Target, a nuclear transport factor 2 family protein from Pseudomonadota: MSVEQNTAAEVKRTIERLIQAATTFDLDALEQIYHDDLKVFMIDNQGQTLVADKTVINAMFQSKRDNKEPALNTWADIHNIDASQDKAHVLISRKAKFLALEQLYILSIDLIKTGENWQVLREVISPRPHLEQAA

Starting nanobody binder, numbered sequentially: QVQLVESGGGSVQAGGSLRLSCAASGVTSFIYAMGWFRQAPGKQREFVAAIRLGVGNTYYADSVKGRFTITRDNAKNTMYLQMDSLKPEDTAVYYCNAEIQFSVYLGINYWGQGTQVTVSS

Predicted complex (target, then binder):
């Protein structure tokens, strides 16, 4: 396996760990996976953006755990992984539920390797058309 | 940072109609969906209806399908619930809900104070 293929496999495992941790509100794992400078950009239905940093994100995960909310949907479809020695980009689709309505999202995720660990530095999230009933 | 104010509740005879309104203010451009929930005395809060802002998809609890219609007015940031063919079992406090999403994992639900609907036999 080439260095490039091995690095992409590390990034993929980091994304899988992120999904597991985030959907179960595992704050200890999320602390290791999210970079301290994390920014999450959510694009609304009018093209405007909402931005959250790690402090806001941690508080929201803490609230879900404290309220004993059930685990979230883990469905994911990785479209692309570009990885270099210390930087990576992942294009991925995810599902979420809001008010009993399922919504499909596409995410652009930037990662940086610090030491031996990949960390998520940025997420850009856009709604994606929900394609048919098979979704 | 979202405020929801319900109105339109009241008392009606069975078979009657009411229209509920929910006016949203504050950071409303980031709301992806709005909905109605209700709670009868001694019961758990239950889902009634929801509408996706933007594409306009709707979803209804089985107990209200065909009788209730959810709509919205984007210009006024107001959601409506038209309730027809009302039954005594529809008696409840009705709550407006809106969700702002901060990631695919995280959202904040905002709730109104509720409006009473009473349907008498």
């Amino acid at each position: 396996m080439s260095v490039e293929q091995n690095t992409a496999a590390e990034v993929k495992r980091t994304i899988e760990r992120l999904i597991q941790a985030a959907t179960t509100f595992d704050l200890d794992a999320l602390e290791q996976i999210y970079h301290d400078d994390l920014k999450v950009f959510m694009i609304d239905n009018q093209g405007q953006t909402l931005v959250a940093d790690k402090t806001v994100i941690n508080a929201m995960f803490q609230s879900k755990r404290d309220n004993k909310e059930p685990a979230l949907n883990t469905w994911a479809d990785i479209h692309n992984i570009d990885a270099s020695q210390d930087k990576a980009h992942v294009l991925i689709s995810r599902k979420a539920k809001f008010l009993a309505l399922e919504q499909l999202y596409i995410l652009s995720i930037d990662l940086i390797k610090t030491g031996e660990n990949w960390q998520v530095l940025r997420e850009v999230i856009s709604p994606r058309p929900h394609l048919e009933q098979a979704a | 940072q979202v405020q929801l104010v319900e109105s339109g509740g009241g008392s009606v005879q069975a078979g009657g109609s009411l229209r509920l309104s929910c006016a949203a203010s504050g950071v409303t451009s980031f709301i992806y969906a709005m909905g109605w929930f209700r709670q009868a005395p001694g019961k758990q809060r239950e889902f009634v209806a929801a509408i996706r802002l933007g594409v306009g998809n709707t979803y209804y609890a089985d107990s209200v399908k065909g009788r209730f219609t959810i709509t919205r007015d984007n210009a006024k940031n107001t959601m409506y619930l038209q309730m027809d063919s009302l039954k005594p079992e529809d008696t409840a406090v009705y709550y407006c809900n809106a969700e702002i999403q901060f990631s695919v994992y995280l959202g904040i639900n905002y709730w109104g104070q509720g409006t009473q609907v009473t349907v008498s036999s």

All structures and binding effects were computed rather than measured.

## Step 1: R52K and Q101F

Binder Arg52 (CDR2) hydrogen-bonded to target Gln103 and the Glu102 backbone, while binder Gln101 (CDR3) lay against target Met42, Phe98 and Tyr105, hydrogen-bonding to the last. The modeled complex suggested that R52K with Q101F greatly loosened binding relative to the starting sequence. No reliable pose emerged. Phenylalanine may have crowded the site, but the mutations were not tested separately.

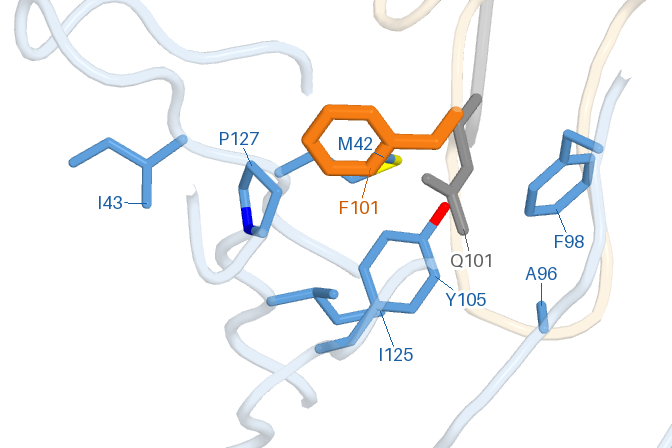
Q101F near target Met42, Phe98 and Tyr105, with the old side chain gray, the new one orange and target residues blue. Each close-up shows one of several predicted models, with close polar atoms joined by dashes; only those that persist from model to model count as bonds in the text.

## Step 2: F30P

Binder Phe30 (CDR1) rested on target Asp44, Gln48, Thr49 and Leu50. Predicted binding after F30P was better than that of the parent sequence, and the mutation was kept. Pro30 touched only Gln48. Elsewhere, binder Glu99 gained a hydrogen bond to the target Leu99 backbone, and binder Val104 lost contact with target Arg94. Proline restricts the backbone and may have steadied CDR1.

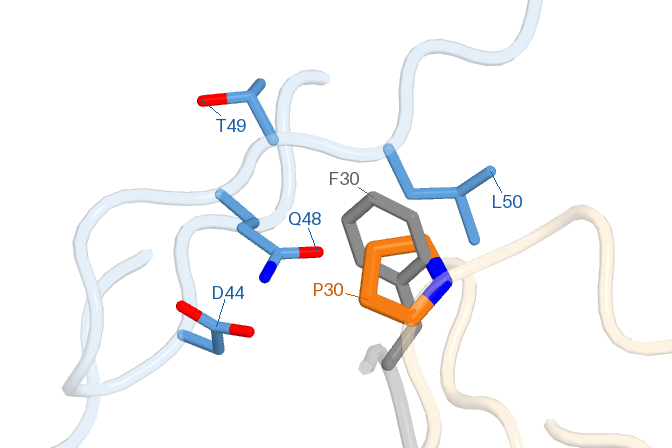
F30P beside target Asp44, Gln48, Thr49 and Leu50.

## Step 3: G54R and L106P

Binder Gly54 (CDR2) grazed target Gln46, and binder Leu106 (CDR3) packed against helical target residues Ile57, Met60, Phe61 and Lys64. Computationally, the binder carrying G54R and L106P bound far less favorably than the parent sequence. Its placement was uncertain. Proline could have removed hydrophobic packing and distorted CDR3, although replacing the flexible glycine may also have contributed.

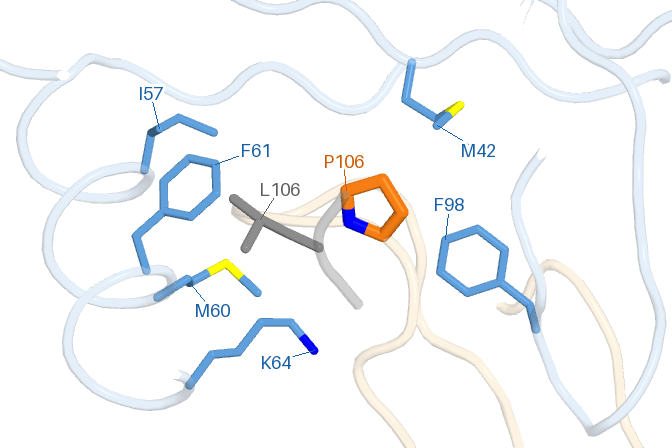
L106P, overlaid on the parent pose, near target Ile57, Met60, Phe61 and Lys64.

## Step 4: P30S and S103V

Binder Pro30 contacted target Gln48, while binder Ser103 (CDR3) lightly touched target Val40, Met42, Phe98 and Ile125. With P30S and S103V, predicted binding got much worse. No dependable complex was obtained. Serine may have relaxed CDR1, or the branched valine may have fitted poorly in a confined space.

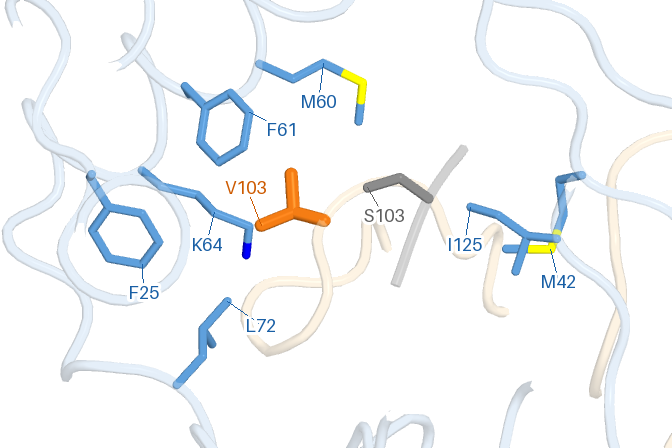
S103V, overlaid on the parent pose, near target Met42, Met60, Phe61 and Ile125.

## Step 5: F102Y and G107S

In CDR3, binder Phe102 lay on target Leu50, Val56 and Met60, and binder Gly107 brushed target Met60 and Phe98. Modeling F102Y with G107S suggested better binding, and both were carried forward. Tyr102 retained the same partners, while Ser107 now packed against Phe98. Preserved aromatic packing plus this added contact may explain the gain, though neither mutation was isolated.

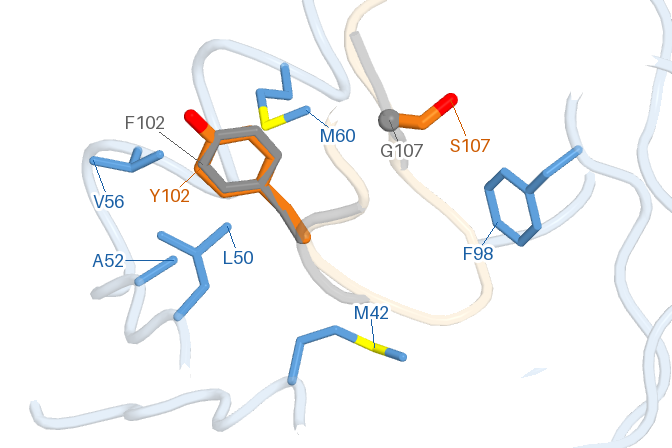
F102Y and G107S with target Leu50, Val56, Met60 and Phe98.

## Step 6: Q101M and I108W

Binder Gln101 still engaged target Met42, Phe98 and Tyr105, and binder Ile108 (CDR3) touched target Met60. The model suggested that Q101M with I108W substantially weakened binding versus the parent sequence. Both new residues kept those packing partners, and binder Tyr32 gained contact with target Phe98, but the hydrogen bond from position 101 to target Tyr105 disappeared. The contacts did not clearly explain so large a drop; poorly accommodated bulk was one possibility.

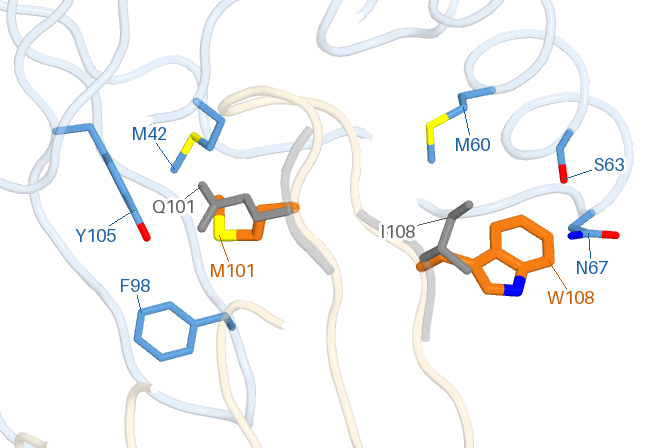
Q101M and I108W near target Met42, Met60, Phe98 and Tyr105.

## Step 7: Y102W and L106P

Binder Tyr102 covered target Leu50, Val56 and Met60, and binder Leu106 sat against target Ile57, Met60, Phe61 and Lys64. After Y102W and L106P, computed binding was far worse than that of the parent sequence. The binder could not be placed reliably. This repeated the earlier result with Pro106, but the larger tryptophan could also have been responsible.

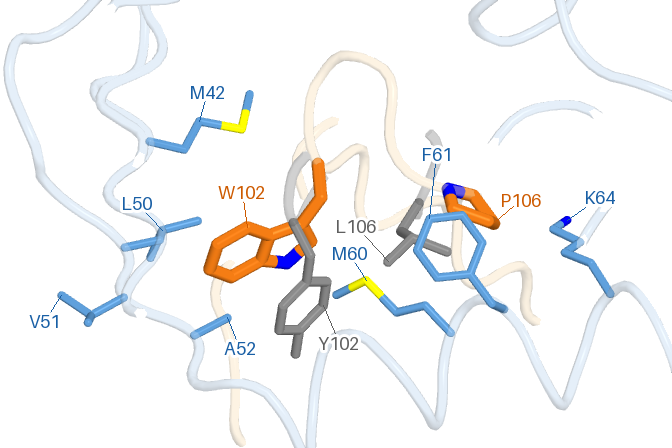
Y102W and L106P near target Leu50, Met60, Phe61 and Lys64.

## Step 8: N57S and Q101A

Binder Asn57 (CDR2) had no persistent target contact, whereas binder Gln101 packed on target Met42, Phe98 and Tyr105 and hydrogen-bonded to that tyrosine. Computationally, the binder carrying N57S and Q101A bound more favorably than the parent sequence, which it replaced.

Ser57 also made no lasting contact. Ala101 kept Met42 and Phe98 but lost Tyr105, so that hydrogen bond appeared dispensable. Binder Tyr32 gained packing with target Phe98 and a hydrogen bond to target Gln103, binder Tyr59 gained contact with target Ala100, and binder Val104 lost target Ile125. A small residue at 101 may have let neighboring side chains settle, consistent with the phenylalanine and methionine results, although each was paired with another mutation.

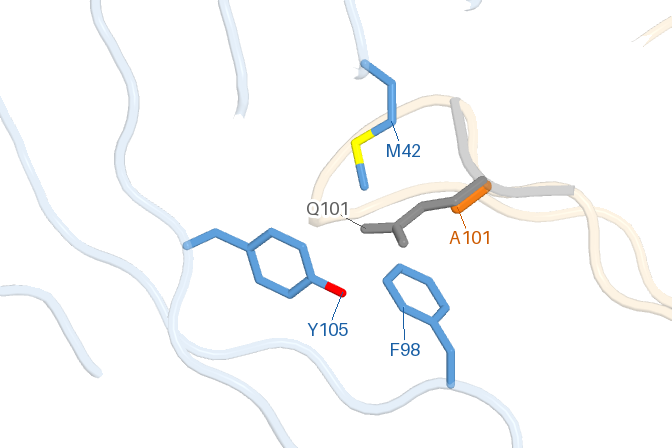
Q101A beside target Met42, Phe98 and Tyr105.

## Step 9: L106K

Binder Leu106 occupied the patch formed by target Ile57, Met60, Phe61 and Lys64. With L106K alone, predicted binding became much poorer. No credible pose remained. Lysine probably brought a charge into a largely hydrophobic site, close to the like charge of target Lys64.

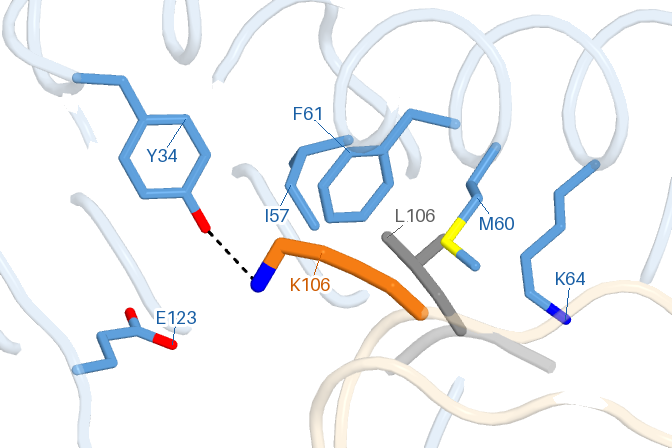
L106K among target Ile57, Met60, Phe61 and Lys64.

## Step 10: V55D

Binder Val55 (CDR2) touched target loop residue Asn45. Evaluation of V55D predicted better binding, and this variant became the parent sequence. Asp55 kept the same partner. A polar side chain may suit the asparagine better, but no new contact accounted for the improvement.

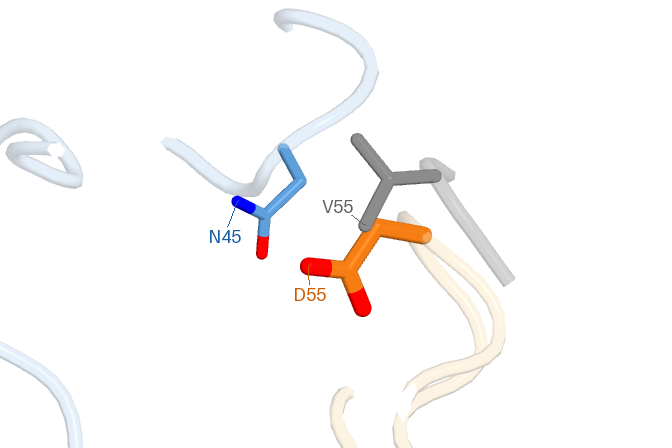
V55D next to target Asn45.

## Step 11: Y59H

Binder Tyr59 (CDR2) rested against target loop residue Ala100 and the adjacent Leu101. The modeled complex suggested that Y59H left binding essentially unchanged, and the parent sequence was retained. His59 kept only Ala100, implying that a smaller ring sufficed and the Leu101 contact contributed little.

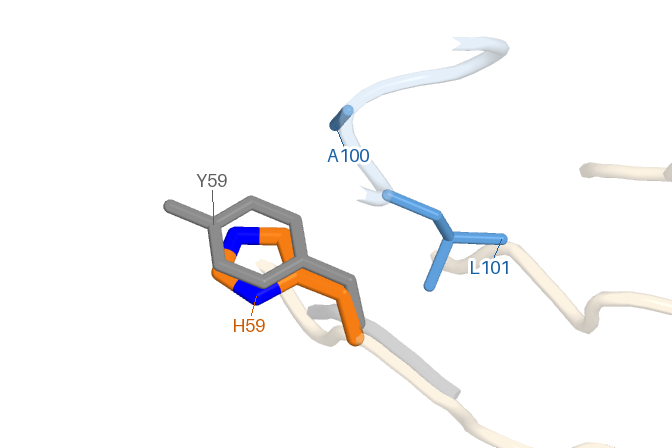
Y59H beside target Ala100 and Leu101.

## Step 12: S29V and L53V

Binder Ser29 (CDR1) skimmed target Leu50, and binder Leu53 (CDR2) made marginal contact with target Gln46. Predicted binding after S29V and L53V was on par with that of the parent sequence, so neither was adopted. Val29 packed against Leu50, while Val53 still only grazed Gln46. Both positions were probably peripheral, although opposing effects could have canceled.

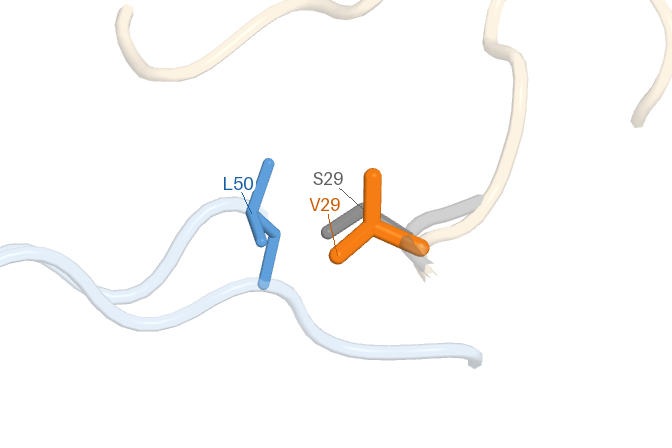
S29V beside target Leu50.

## Step 13: Y102W

Binder Tyr102 packed against target Leu50, Val56 and Met60. Computationally, the binder carrying only Y102W bound far less favorably than the parent sequence. Trp102 kept Leu50 and Met60 but exchanged Val56 for target Met42 and Ala52. Binder Arg52 reached target His130, while binder Pro30 lost target Gln48 and binder Tyr32 lost target Met42 and Asp44. The larger ring seemed to displace CDR1 from the target.

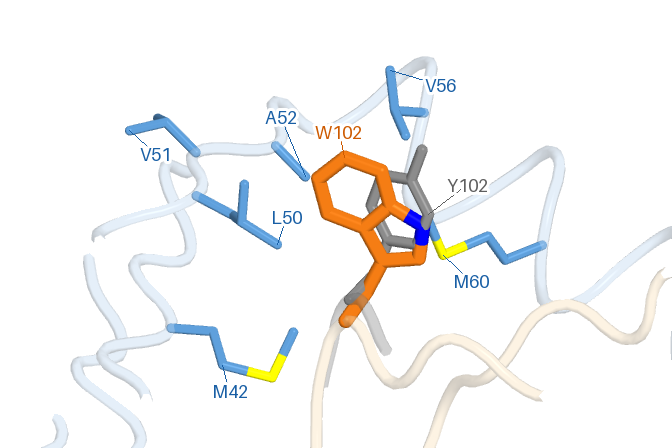
Y102W among target Met42, Leu50, Ala52, Val56 and Met60.

## Step 14: Y59R and L106F

Binder Tyr59 contacted target Ala100 and Leu101, and binder Leu106 contacted target Ile57, Met60, Phe61 and Lys64. With Y59R and L106F, predicted binding fell sharply. Arg59 kept only Ala100, while Phe106 retained all of leucine's partners.

Hydrogen bonds from binder Tyr32 to target Tyr105 and from binder Arg52 to target Asn45 disappeared, as did packing of binder Ala50 on target Leu99. Arg52 instead bonded to the target Glu102 backbone, and binder Val104 regained target Ile125. Either the bulkier ring or the new charge may have shifted the interface.

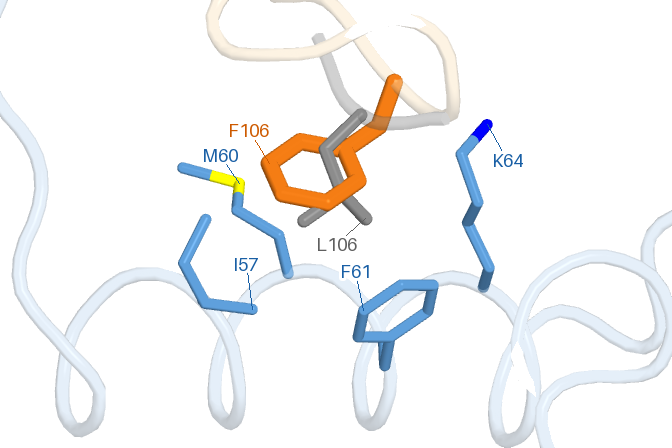
L106F against target Ile57, Met60, Phe61 and Lys64.

## Step 15: R52I

Binder Arg52 hydrogen-bonded to target Asn45 and Gln103 and also packed against the latter. Modeling R52I suggested roughly unchanged binding, and the parent sequence stood. Ile52 merely brushed target Leu101, while binder Tyr59 left target Ala100 and hydrogen-bonded to target Gln103. The arginine's bonds thus appeared replaceable, perhaps because Tyr59 compensated.

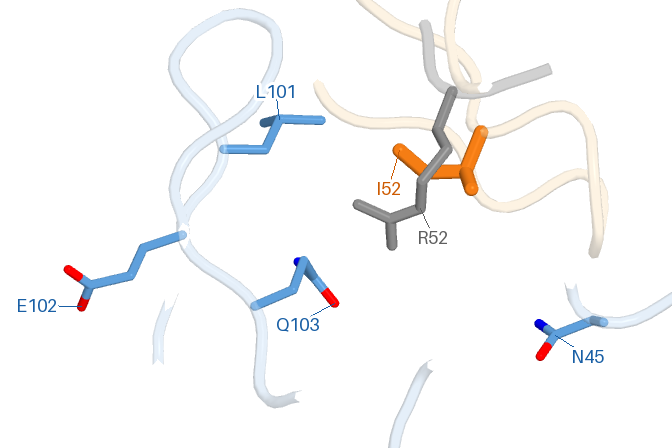
R52I near target Asn45, Leu101, Glu102 and Gln103.

## Resulting design

The best design arose in step 10 and carried F30P, V55D, N57S, Q101A, F102Y and G107S. It had a confidently modeled interface and was predicted to bind far better than the starting nanobody.

Final sequence: QVQLVESGGGSVQAGGSLRLSCAASGVTSPIYAMGWFRQAPGKQREFVAAIRLGDGSTYYADSVKGRFTITRDNAKNTMYLQMDSLKPEDTAVYYCNAEIAYSVYLSINYWGQGTQVTVSS

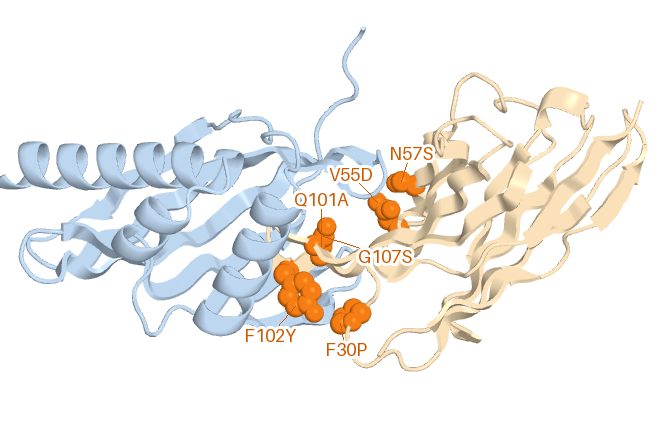
The final complex, with the target pale blue, the binder pale orange and side chains differing from the start as orange spheres.

The predictions favored a closely fitted, largely hydrophobic CDR3. They preferred leucine at binder position 106 against target Ile57, Met60, Phe61 and Lys64, and a single aromatic ring at 102 over target Leu50, Val56 and Met60. Small residues at 101 and 107 beside target Phe98 were also favored, though only in paired mutations. Outside CDR3, proline at 30 and aspartate at 55 each improved predicted binding, while position 52 tolerated isoleucine and 59 tolerated histidine.

Other contacts came from residues that were never mutated. Binder Tyr32 lay on target Met42, Asp44, Phe98 and Tyr105, binder Val104 on target Ala96, Tyr105 and Leu107, and binder Tyr105 on target Ala22, Thr23, Phe61 and Leu72. Binder framework residues Phe37 and Phe47 met target Leu99 and Ala100, respectively.

The predictions argued most clearly against lysine at binder position 106 and tryptophan at 102. With less certainty, because the mutations were paired, they also disfavored proline or phenylalanine at 106, valine at 103, and large hydrophobic residues at 101 or tryptophan at 108.